A minibinder against arsenate reductase from Microbacteriaceae

The binder covers a surface of this arsenate reductase made of two adjoining parts: a helical patch carrying acidic and small side chains, and a pair of strands joined by a short loop, which present arginines and tryptophans.

Target sequence: MKPLPLVDAACAPVATHAIGQEAASAVAAILKALADPLRLRMLSAIAADPRGECCVCDLSALADLSQPTVSHHLKVLKDVDVLVSERRGTWVWYRITPERRSAVTALLALLVDDLIQEQS

Starting binder, 63 residues: SLREKYLKYRPEAHKFQEYSYKEGDFEKGLNKFLNEEMGGKSEELRKELRELFKQMYELYKDQ

Folding the sequences together gives this model.
């Protein structure tokens, strides 16, 4: 009569429970795009808008910066698919990419609520 | 500065954007906005708004 086998739990290799390289690269790119005070302010302004969108003029007014500098920052957010844009007559309008809106809004709320606590 | 003027006239700028979008032409939209929304205002204010919105148009038209 054979005894029932005993199976010891073995630690899985680290690679089996770490995120994959492709996912890590994609998340890092998004985080790098968010790691800037002006880009966070622009993203926050768009997320807080009742229609979920802002014109480039309003975003440019957040800081006293040149148009090429503002355009660069908006492109950084577009390149990681956090923002999309549409030209409407005279000006370009920006919104959070629809598929990402819930995630981006939740991330901003987490970061702002947890990180901006007043010092005692 | 252009930023300070924009912030001062932000309501007018957003209203003008509706005309610009509807007309599909900057000059036609601007003239219609000034006539319909700013017709009771001083000529000095209308000239100031025309200059402001032209500067903004030139600044952002290629974005």
């Amino acid at each position: 009569m054979k005894p029932l086998p005993l199976v010891d739990a073995a630690c899985a290799p680290v690679a089996t429970h770490a995120i994959g390289q492709e996912a890590a690269s994609a998340v890092a790119a998004i985080l790098k795009a968010l790691a800037d005070p002006l880009r966070l302010r622009m993203l926050s302004a768009i997320a807080a808008d009742p229609r979920g969108e802002c014109c480039v003029c309003d975003l440019s007014a957040l800081a006293d910066l040149s148009q090429p500098t503002v355009s660069h920052h908006l492109k950084v957010l577009k390149d990681v698919d956090v923002l999309v844009s549409e030209r409407r007559g005279t000006w370009v309008w920006y919104r959070i990419t629809p598929e990402r809106r819930s995630a981006v809004t939740a991330l901003l709320a987490l970061l702002v609520d947890d990180l901006i606590q007043e010092q005692s | 500065s252009l930023r300070e003027k924009y912030l001062k006239y932000r309501p007018e700028a957003h209203k003008f954007q509706e005309y610009s979008y509807k007309e599909g032409d900057f000059e036609k939209g601007l003239n219609k906005f000034l006539n319909e929304e700013m017709g009771g205002k001083s000529e000095e204010l209308r000239k100031e708004l025309r200059e402001l919105f032209k500067q903004m148009y030139e600044l952002y038209k290629d974005q």

The binder's first helix runs from the target's Ala61 and Asp58 across to Trp91 and Arg88. Its third helix and tail lie against the target's Cys57, Gln67 and Arg87. All structures and effects described here come from a prediction model and may not match real binding. Each variant carries one or more binder mutations and is compared with the baseline, the best design up to that point.

1. With arginine in place of Tyr60, the binder is predicted to bind far worse. This third-helix tyrosine rests against the target's Val56, Cys57, Gln67 and Trp91 and hydrogen-bonds to its Ser60. The arginine variant cannot be placed reliably. A flexible, charged chain is probably a poor substitute for a ring that touches both parts of the site.

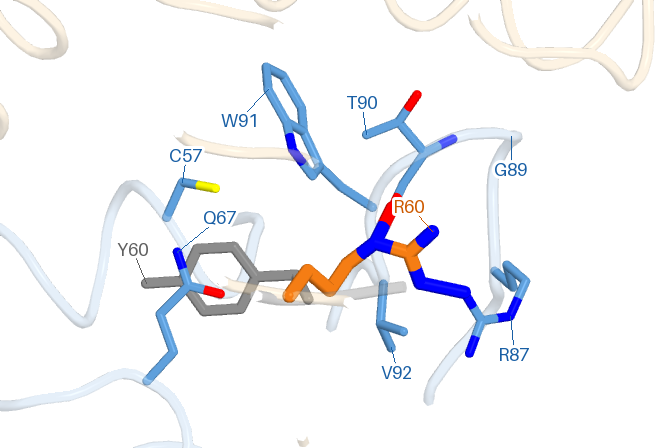
Arginine in place of Tyr60 near the target's Cys57, Gln67 and Trp91, with the old side chain gray, the new one orange and target residues blue. Only one of the repeated predictions is pictured each time, with dashes for its possible hydrogen bonds; only those that persist from model to model count as bonds in the text.

2. Phenylalanine in place of His14, histidine in place of Phe16 and alanine in place of Tyr57 together have a strongly negative predicted effect. In the baseline, His14 hydrogen-bonds to the target's Asp58, Phe16 grazes Thr90 and Trp91, and Tyr57 leans on Thr90. Phenylalanine cannot make that hydrogen bond and alanine has little reach, but no dependable complex emerges and the blame cannot be divided.

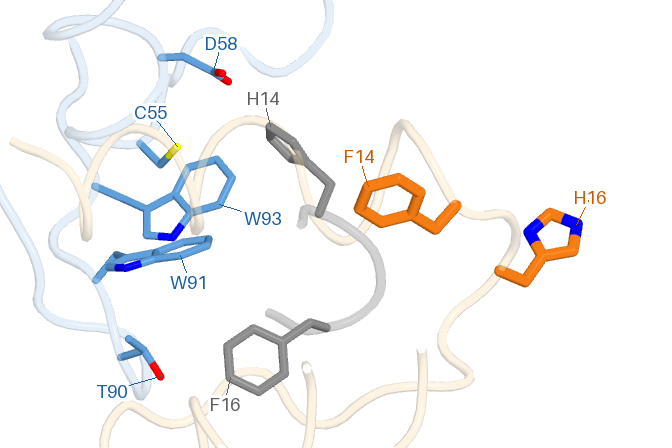
Phenylalanine in place of His14 and histidine in place of Phe16, superposed on the baseline near the target's Asp58, Thr90 and Trp91.

3. Proline in place of Arg10 is predicted to be severely damaging. The arginine forms a salt bridge with the target's Asp58, and the variant has no well-defined binding position. Proline removes the charge and tends to disrupt a helix, so both effects may contribute.

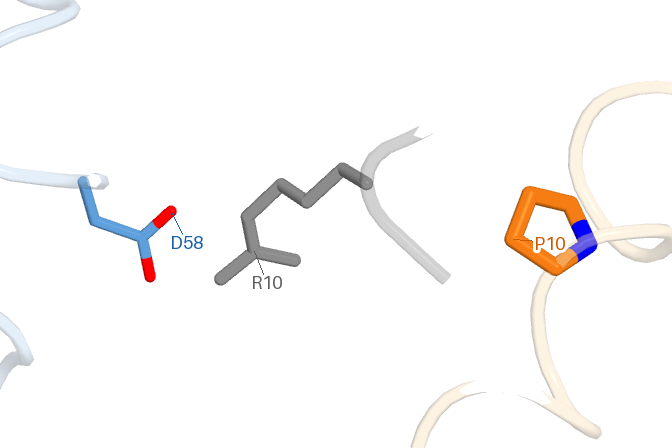
Proline in place of Arg10, superposed on the baseline beside the target's Asp58.

4. Leucine in place of Arg3 scores below the baseline. Near the start of the first helix, Arg3 lies against the target's Ala61 and Asp64 and hydrogen-bonds to the Ala61 backbone. A leucine side chain offers neither a hydrogen-bond donor nor a charge to complement the aspartate, which may be why the docking becomes uncertain.

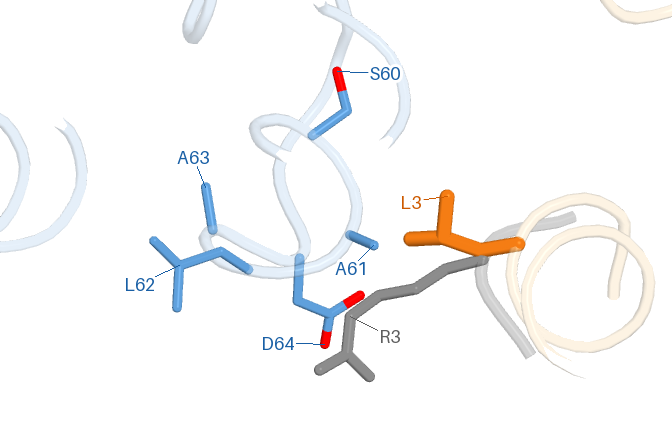
Leucine in place of Arg3 near the target's Ala61 and Asp64.

5. With lysine in place of Arg3, predicted binding is reduced. The positive charge survives, yet the model finds no convincing arrangement. Charge alone therefore seems insufficient: arginine's longer reach and flat guanidinium group may be what let it bond to the target's Ala61 backbone while lying against Asp64.

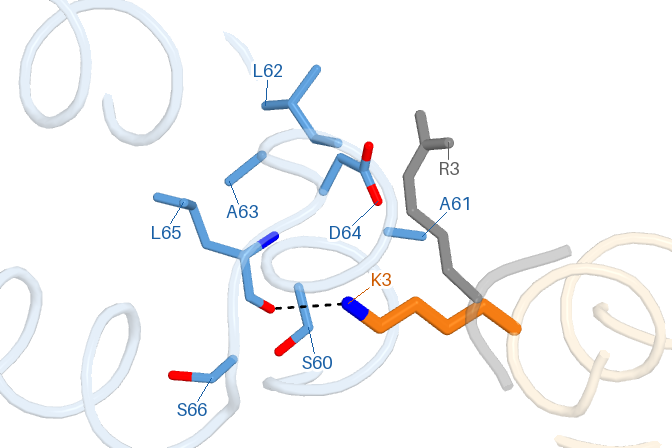
Lysine in place of Arg3 near the target's Ala61 and Asp64.

6. A variant with lysine in place of Tyr21, arginine in place of Lys61 and leucine in place of Asp62 is predicted to bind worse. Originally Tyr21 rests on the target's Arg88, while in the binder's tail Lys61 makes a backbone hydrogen bond to Arg87 and Asp62 brushes the same residue. The new contacts are unresolved. Each mutation makes the binder more positive or keeps its charge near these arginines, so electrostatics is one possible cause.

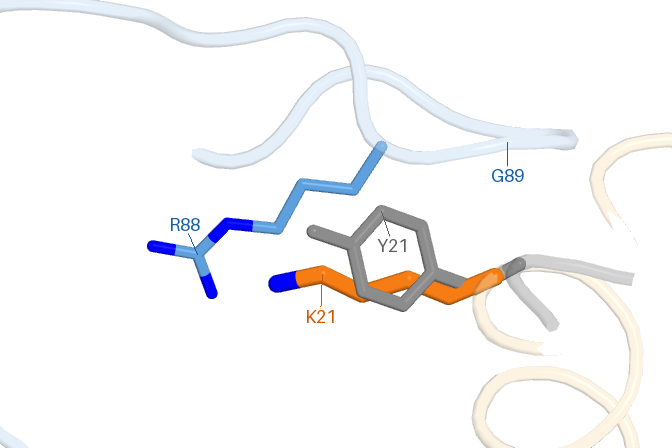
Lysine in place of Tyr21 beside the target's Arg88 and Gly89.

7. Glycine in place of Met56 scores far below the baseline. From the third helix, the methionine packs against the target's Cys57 and Trp91. Glycine has no side chain to fill that space and also favors helices poorly, either of which could explain why no reliable complex is found.

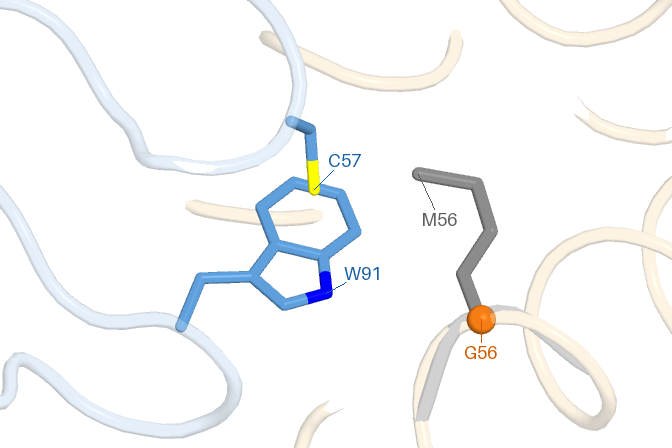
Glycine in place of Met56, superposed on the baseline near the target's Cys57 and Trp91.

8. For valine in place of Phe16, the predicted effect is negative. The phenylalanine only skims the target's Thr90 and Trp91, so its contacts hardly explain why the placement becomes doubtful. A smaller, beta-branched residue may support the binder's first helix less well.

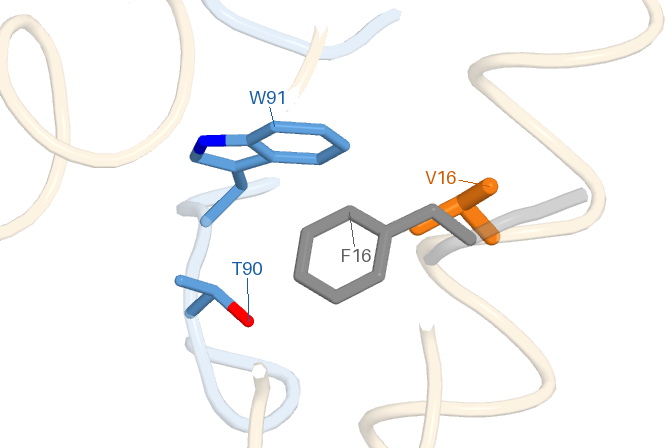
Valine in place of Phe16 near the target's Thr90 and Trp91.

9. Combining glycine in place of Tyr21, alanine in place of Tyr60 and histidine in place of Lys61 is predicted to be damaging. Two rings disappear, one from the target's Arg88 and one from the patch around its Cys57 and Trp91, and the residue whose backbone bonds to Arg87 changes too. The binding position is left unsettled. This agrees with variant 1 on the value of Tyr60, without isolating it.

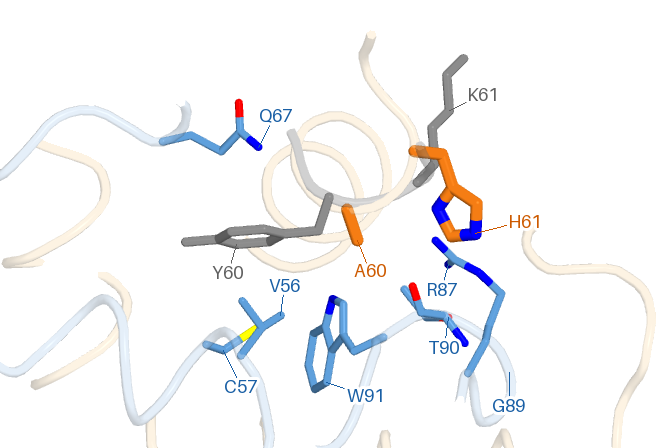
Alanine in place of Tyr60 and histidine in place of Lys61, superposed on the baseline near the target's Cys57, Arg87 and Trp91.

10. With isoleucine in place of Arg3, leucine in place of Arg10 and leucine in place of Tyr21, predicted binding is greatly reduced. The two arginines face the target's Asp64 and Asp58, and the tyrosine faces its Arg88. No trustworthy complex results. Putting hydrocarbon opposite both aspartates is a plausible cause, though the individual effects are not separated.

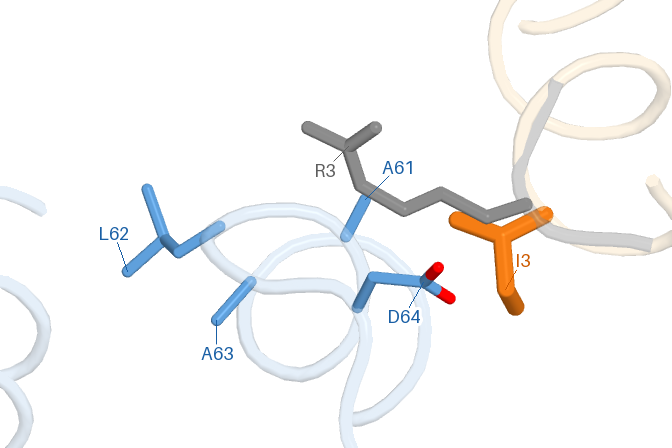
Isoleucine in place of Arg3, superposed on the baseline near the target's Ala61 and Asp64.

11. Leucine in place of Asp62, now on its own, is predicted to bind worse. This tail aspartate makes only marginal contact with the target's Arg87, and the variant's placement is unclear. Longer-range attraction between the two charges may matter, and its loss could account for part of the result in variant 6.

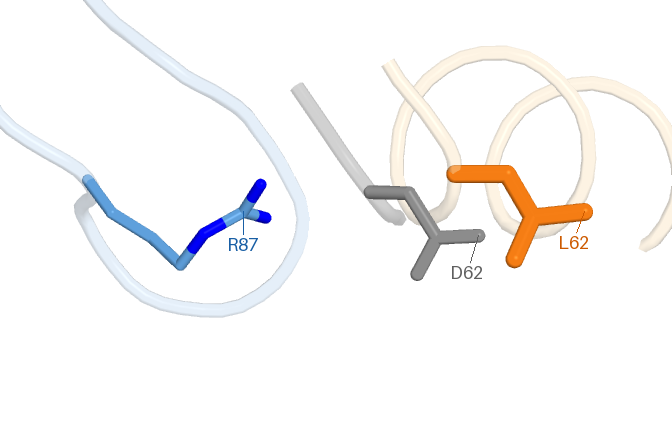
Leucine in place of Asp62 beside the target's Arg87.

12. Tyrosine in place of Gln17, leucine in place of Tyr21 and leucine in place of Met56 leave predicted binding essentially unchanged. Tyr17 still touches the target's Trp91 but lacks the glutamine's hydrogen bond to the Arg88 backbone. Leu21 keeps the contact with Arg88, Leu56 keeps those with Cys57 and Trp91, and the binder's Phe16 now packs against Trp91. Similar packing seems to preserve the fit, although gains and losses could be cancelling. The mutations are not carried forward.

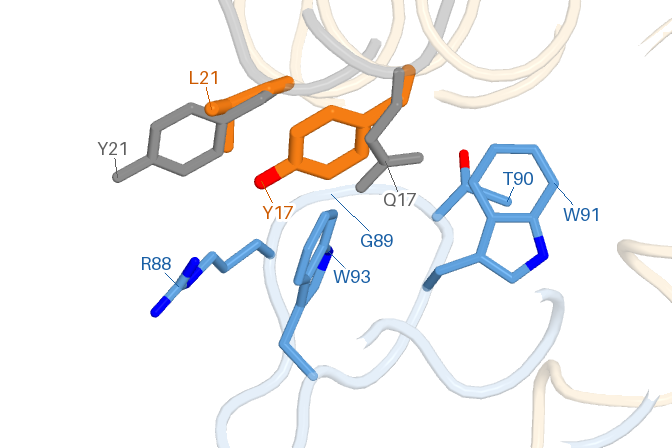
Tyrosine in place of Gln17 and leucine in place of Tyr21 near the target's Arg88, Trp91 and Trp93.

13. The predicted effect of tryptophan in place of Gln17 is negative. The glutamine sits against the target's Trp91 and bonds to its Arg88 backbone, whereas the variant yields no clear arrangement. Since variant 12 accommodates tyrosine without that bond, the larger, rigid indole may simply be hard to fit.

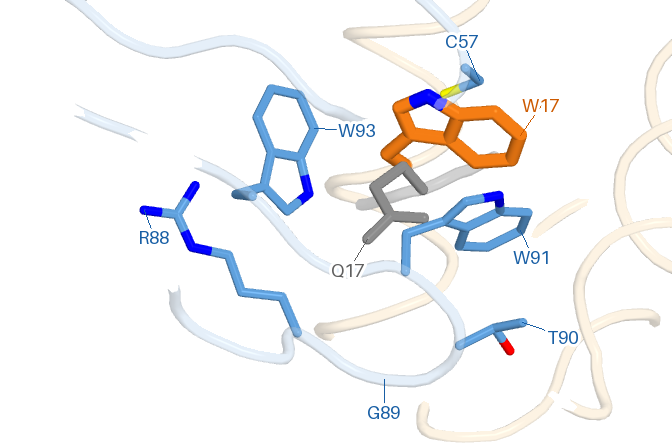
Tryptophan in place of Gln17 near the target's Arg88, Trp91 and Trp93.

14. Phenylalanine in place of Leu59 is predicted to be tolerated, scoring about level with the baseline. Both residues pack from the third helix against the target's Gln67. The larger side chain finds no additional partner, and leucine is retained.

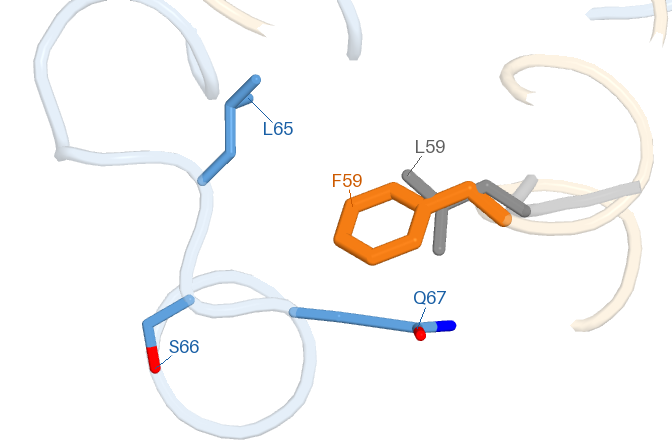
Phenylalanine in place of Leu59 beside the target's Gln67.

15. Histidine in place of Leu59 scores below the baseline. Whether it keeps the contact with the target's Gln67 is unknown, as the complex is poorly defined. Given that phenylalanine fits, polarity is a likelier problem than ring shape.

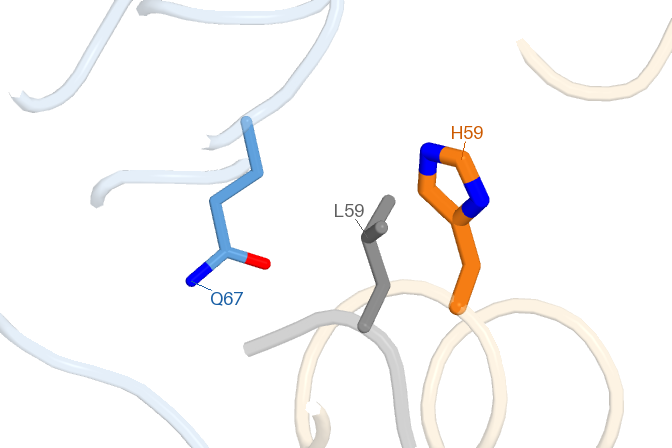
Histidine in place of Leu59 beside the target's Gln67.

16. With threonine in place of Gln17, the binder is predicted to bind worse and has no assured position on the target. Threonine is short and beta-branched, so it probably cannot follow glutamine across to the target's Trp91 and Arg88, and it is less at home in a helix.

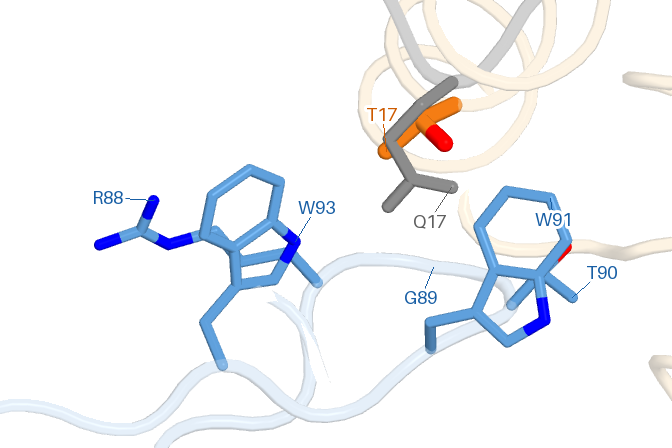
Threonine in place of Gln17 near the target's Arg88 and Trp91.

17. Glutamate in place of Tyr21 is predicted to be advantageous. Like the tyrosine, it packs against the target's Arg88. No salt bridge is evident, so the contacts alone do not explain the gain, but a negative charge beside the arginine plausibly helps. This variant becomes the baseline.

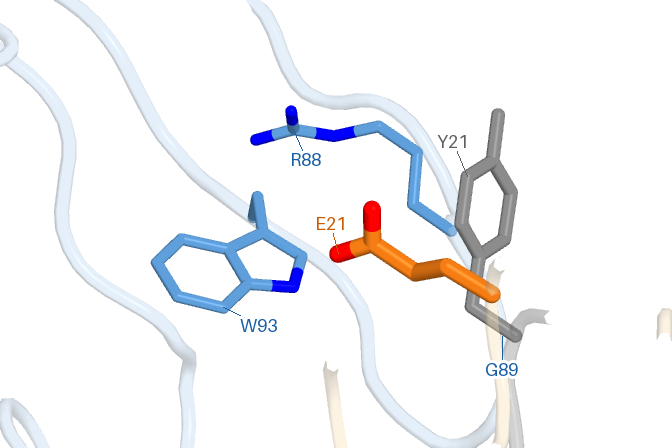
Glutamate in place of Tyr21 near the target's Arg88 and Trp93.

18. With methionine in place of Gln17, predicted binding is improved. In the new baseline, the glutamine bonds to the backbone of the target's Arg88 and Thr90 and touches Trp91 and Trp93. Methionine gives up those bonds, keeps both tryptophans and also reaches Cys55 and Cys57. Elsewhere, the binder's Arg10 packs against Asp58 and gains a salt bridge to Asp49, while its Phe16 and Ser20 lose their contacts with Thr90. A long, flexible, nonpolar chain appears to suit this aromatic surface better than bulky tryptophan or short threonine. Met17 joins Glu21 in the baseline.

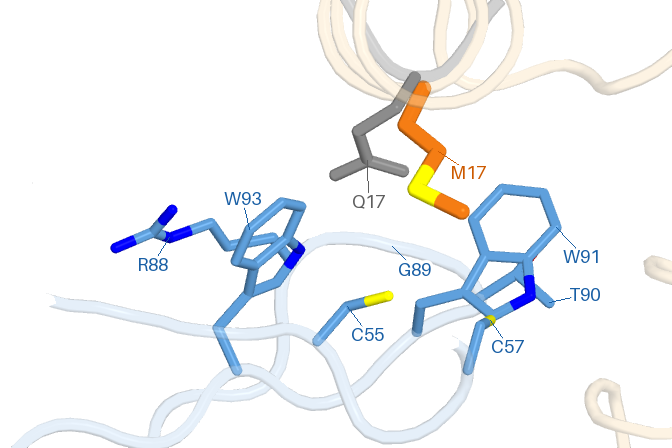
Methionine in place of Gln17 among the target's Cys55, Cys57, Trp91 and Trp93.

19. Methionine in place of Ala13, glutamate in place of Ser20 and aspartate in place of Asn31 together have a positive predicted effect. Ala13 has no persistent contact in the baseline, whereas Met13 packs against the target's Trp91. Ser20 only grazes Trp91, whereas Glu20 hydrogen-bonds to it and to both the side chain and backbone of Thr90. Position 31, in the second helix, has no lasting target contact either way. The binder's Met56 gains contact with Trp91 and its Gln63 with Val56 and Val92, while Met17 leaves the cysteines and Arg10 leaves Asp49. Fuller engagement of Trp91 and the adjoining loop is a likely reason for the gain, though no single mutation can be credited. All three are kept.

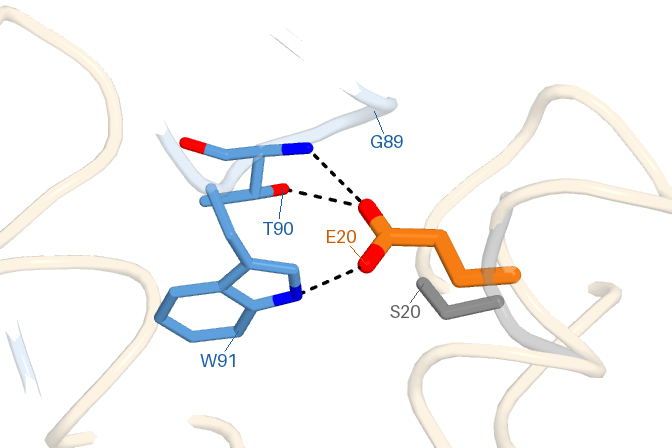
Glutamate in place of Ser20 beside the target's Thr90 and Trp91.

The best design is variant 19, carrying Met13, Met17, Glu20, Glu21 and Asp31. It is predicted to bind far better than the starting design, with a confidently modelled interface.

Final binder: SLREKYLKYRPEMHKFMEYEEKEGDFEKGLDKFLNEEMGGKSEELRKELRELFKQMYELYKDQ

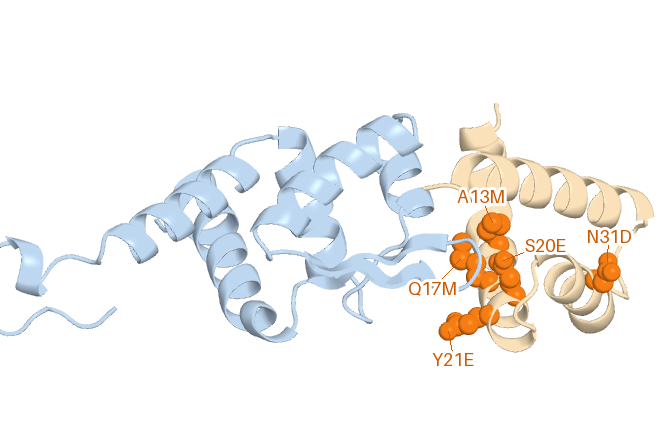
The final complex, with the target pale blue, the binder pale orange and side chains that differ from the start shown as orange spheres.

On the target's helical patch, the predictions favor positive charges and hydrogen-bond donors. The binder's Arg3 pairs with Asp64 and the Ala61 backbone, and its Arg10, Tyr6 and His14 converge on Asp58. The binder's Tyr60 spans the two parts of the site, combining aromatic packing with a hydrogen bond to the target's Ser60.

Around the target's Trp91 and Trp93, they favor flexible nonpolar side chains: methionine at binder position 17, with further packing on Trp91 from positions 13 and 56. Toward the loop, they favor glutamate at binder position 21 beside Arg88 and, on the evidence of a combined variant, at position 20 beside Thr90. Binder position 59 accepts leucine or phenylalanine against the target's Gln67.

The predictions argue against replacing the binder's Arg3, even with lysine, or its Tyr60, and against proline at position 10 or glycine at 56. They also disfavor tryptophan or threonine at 17 and histidine at 59. Even lightly touching residues deserve care, since valine in place of Phe16 and leucine in place of Asp62 each reduce predicted binding.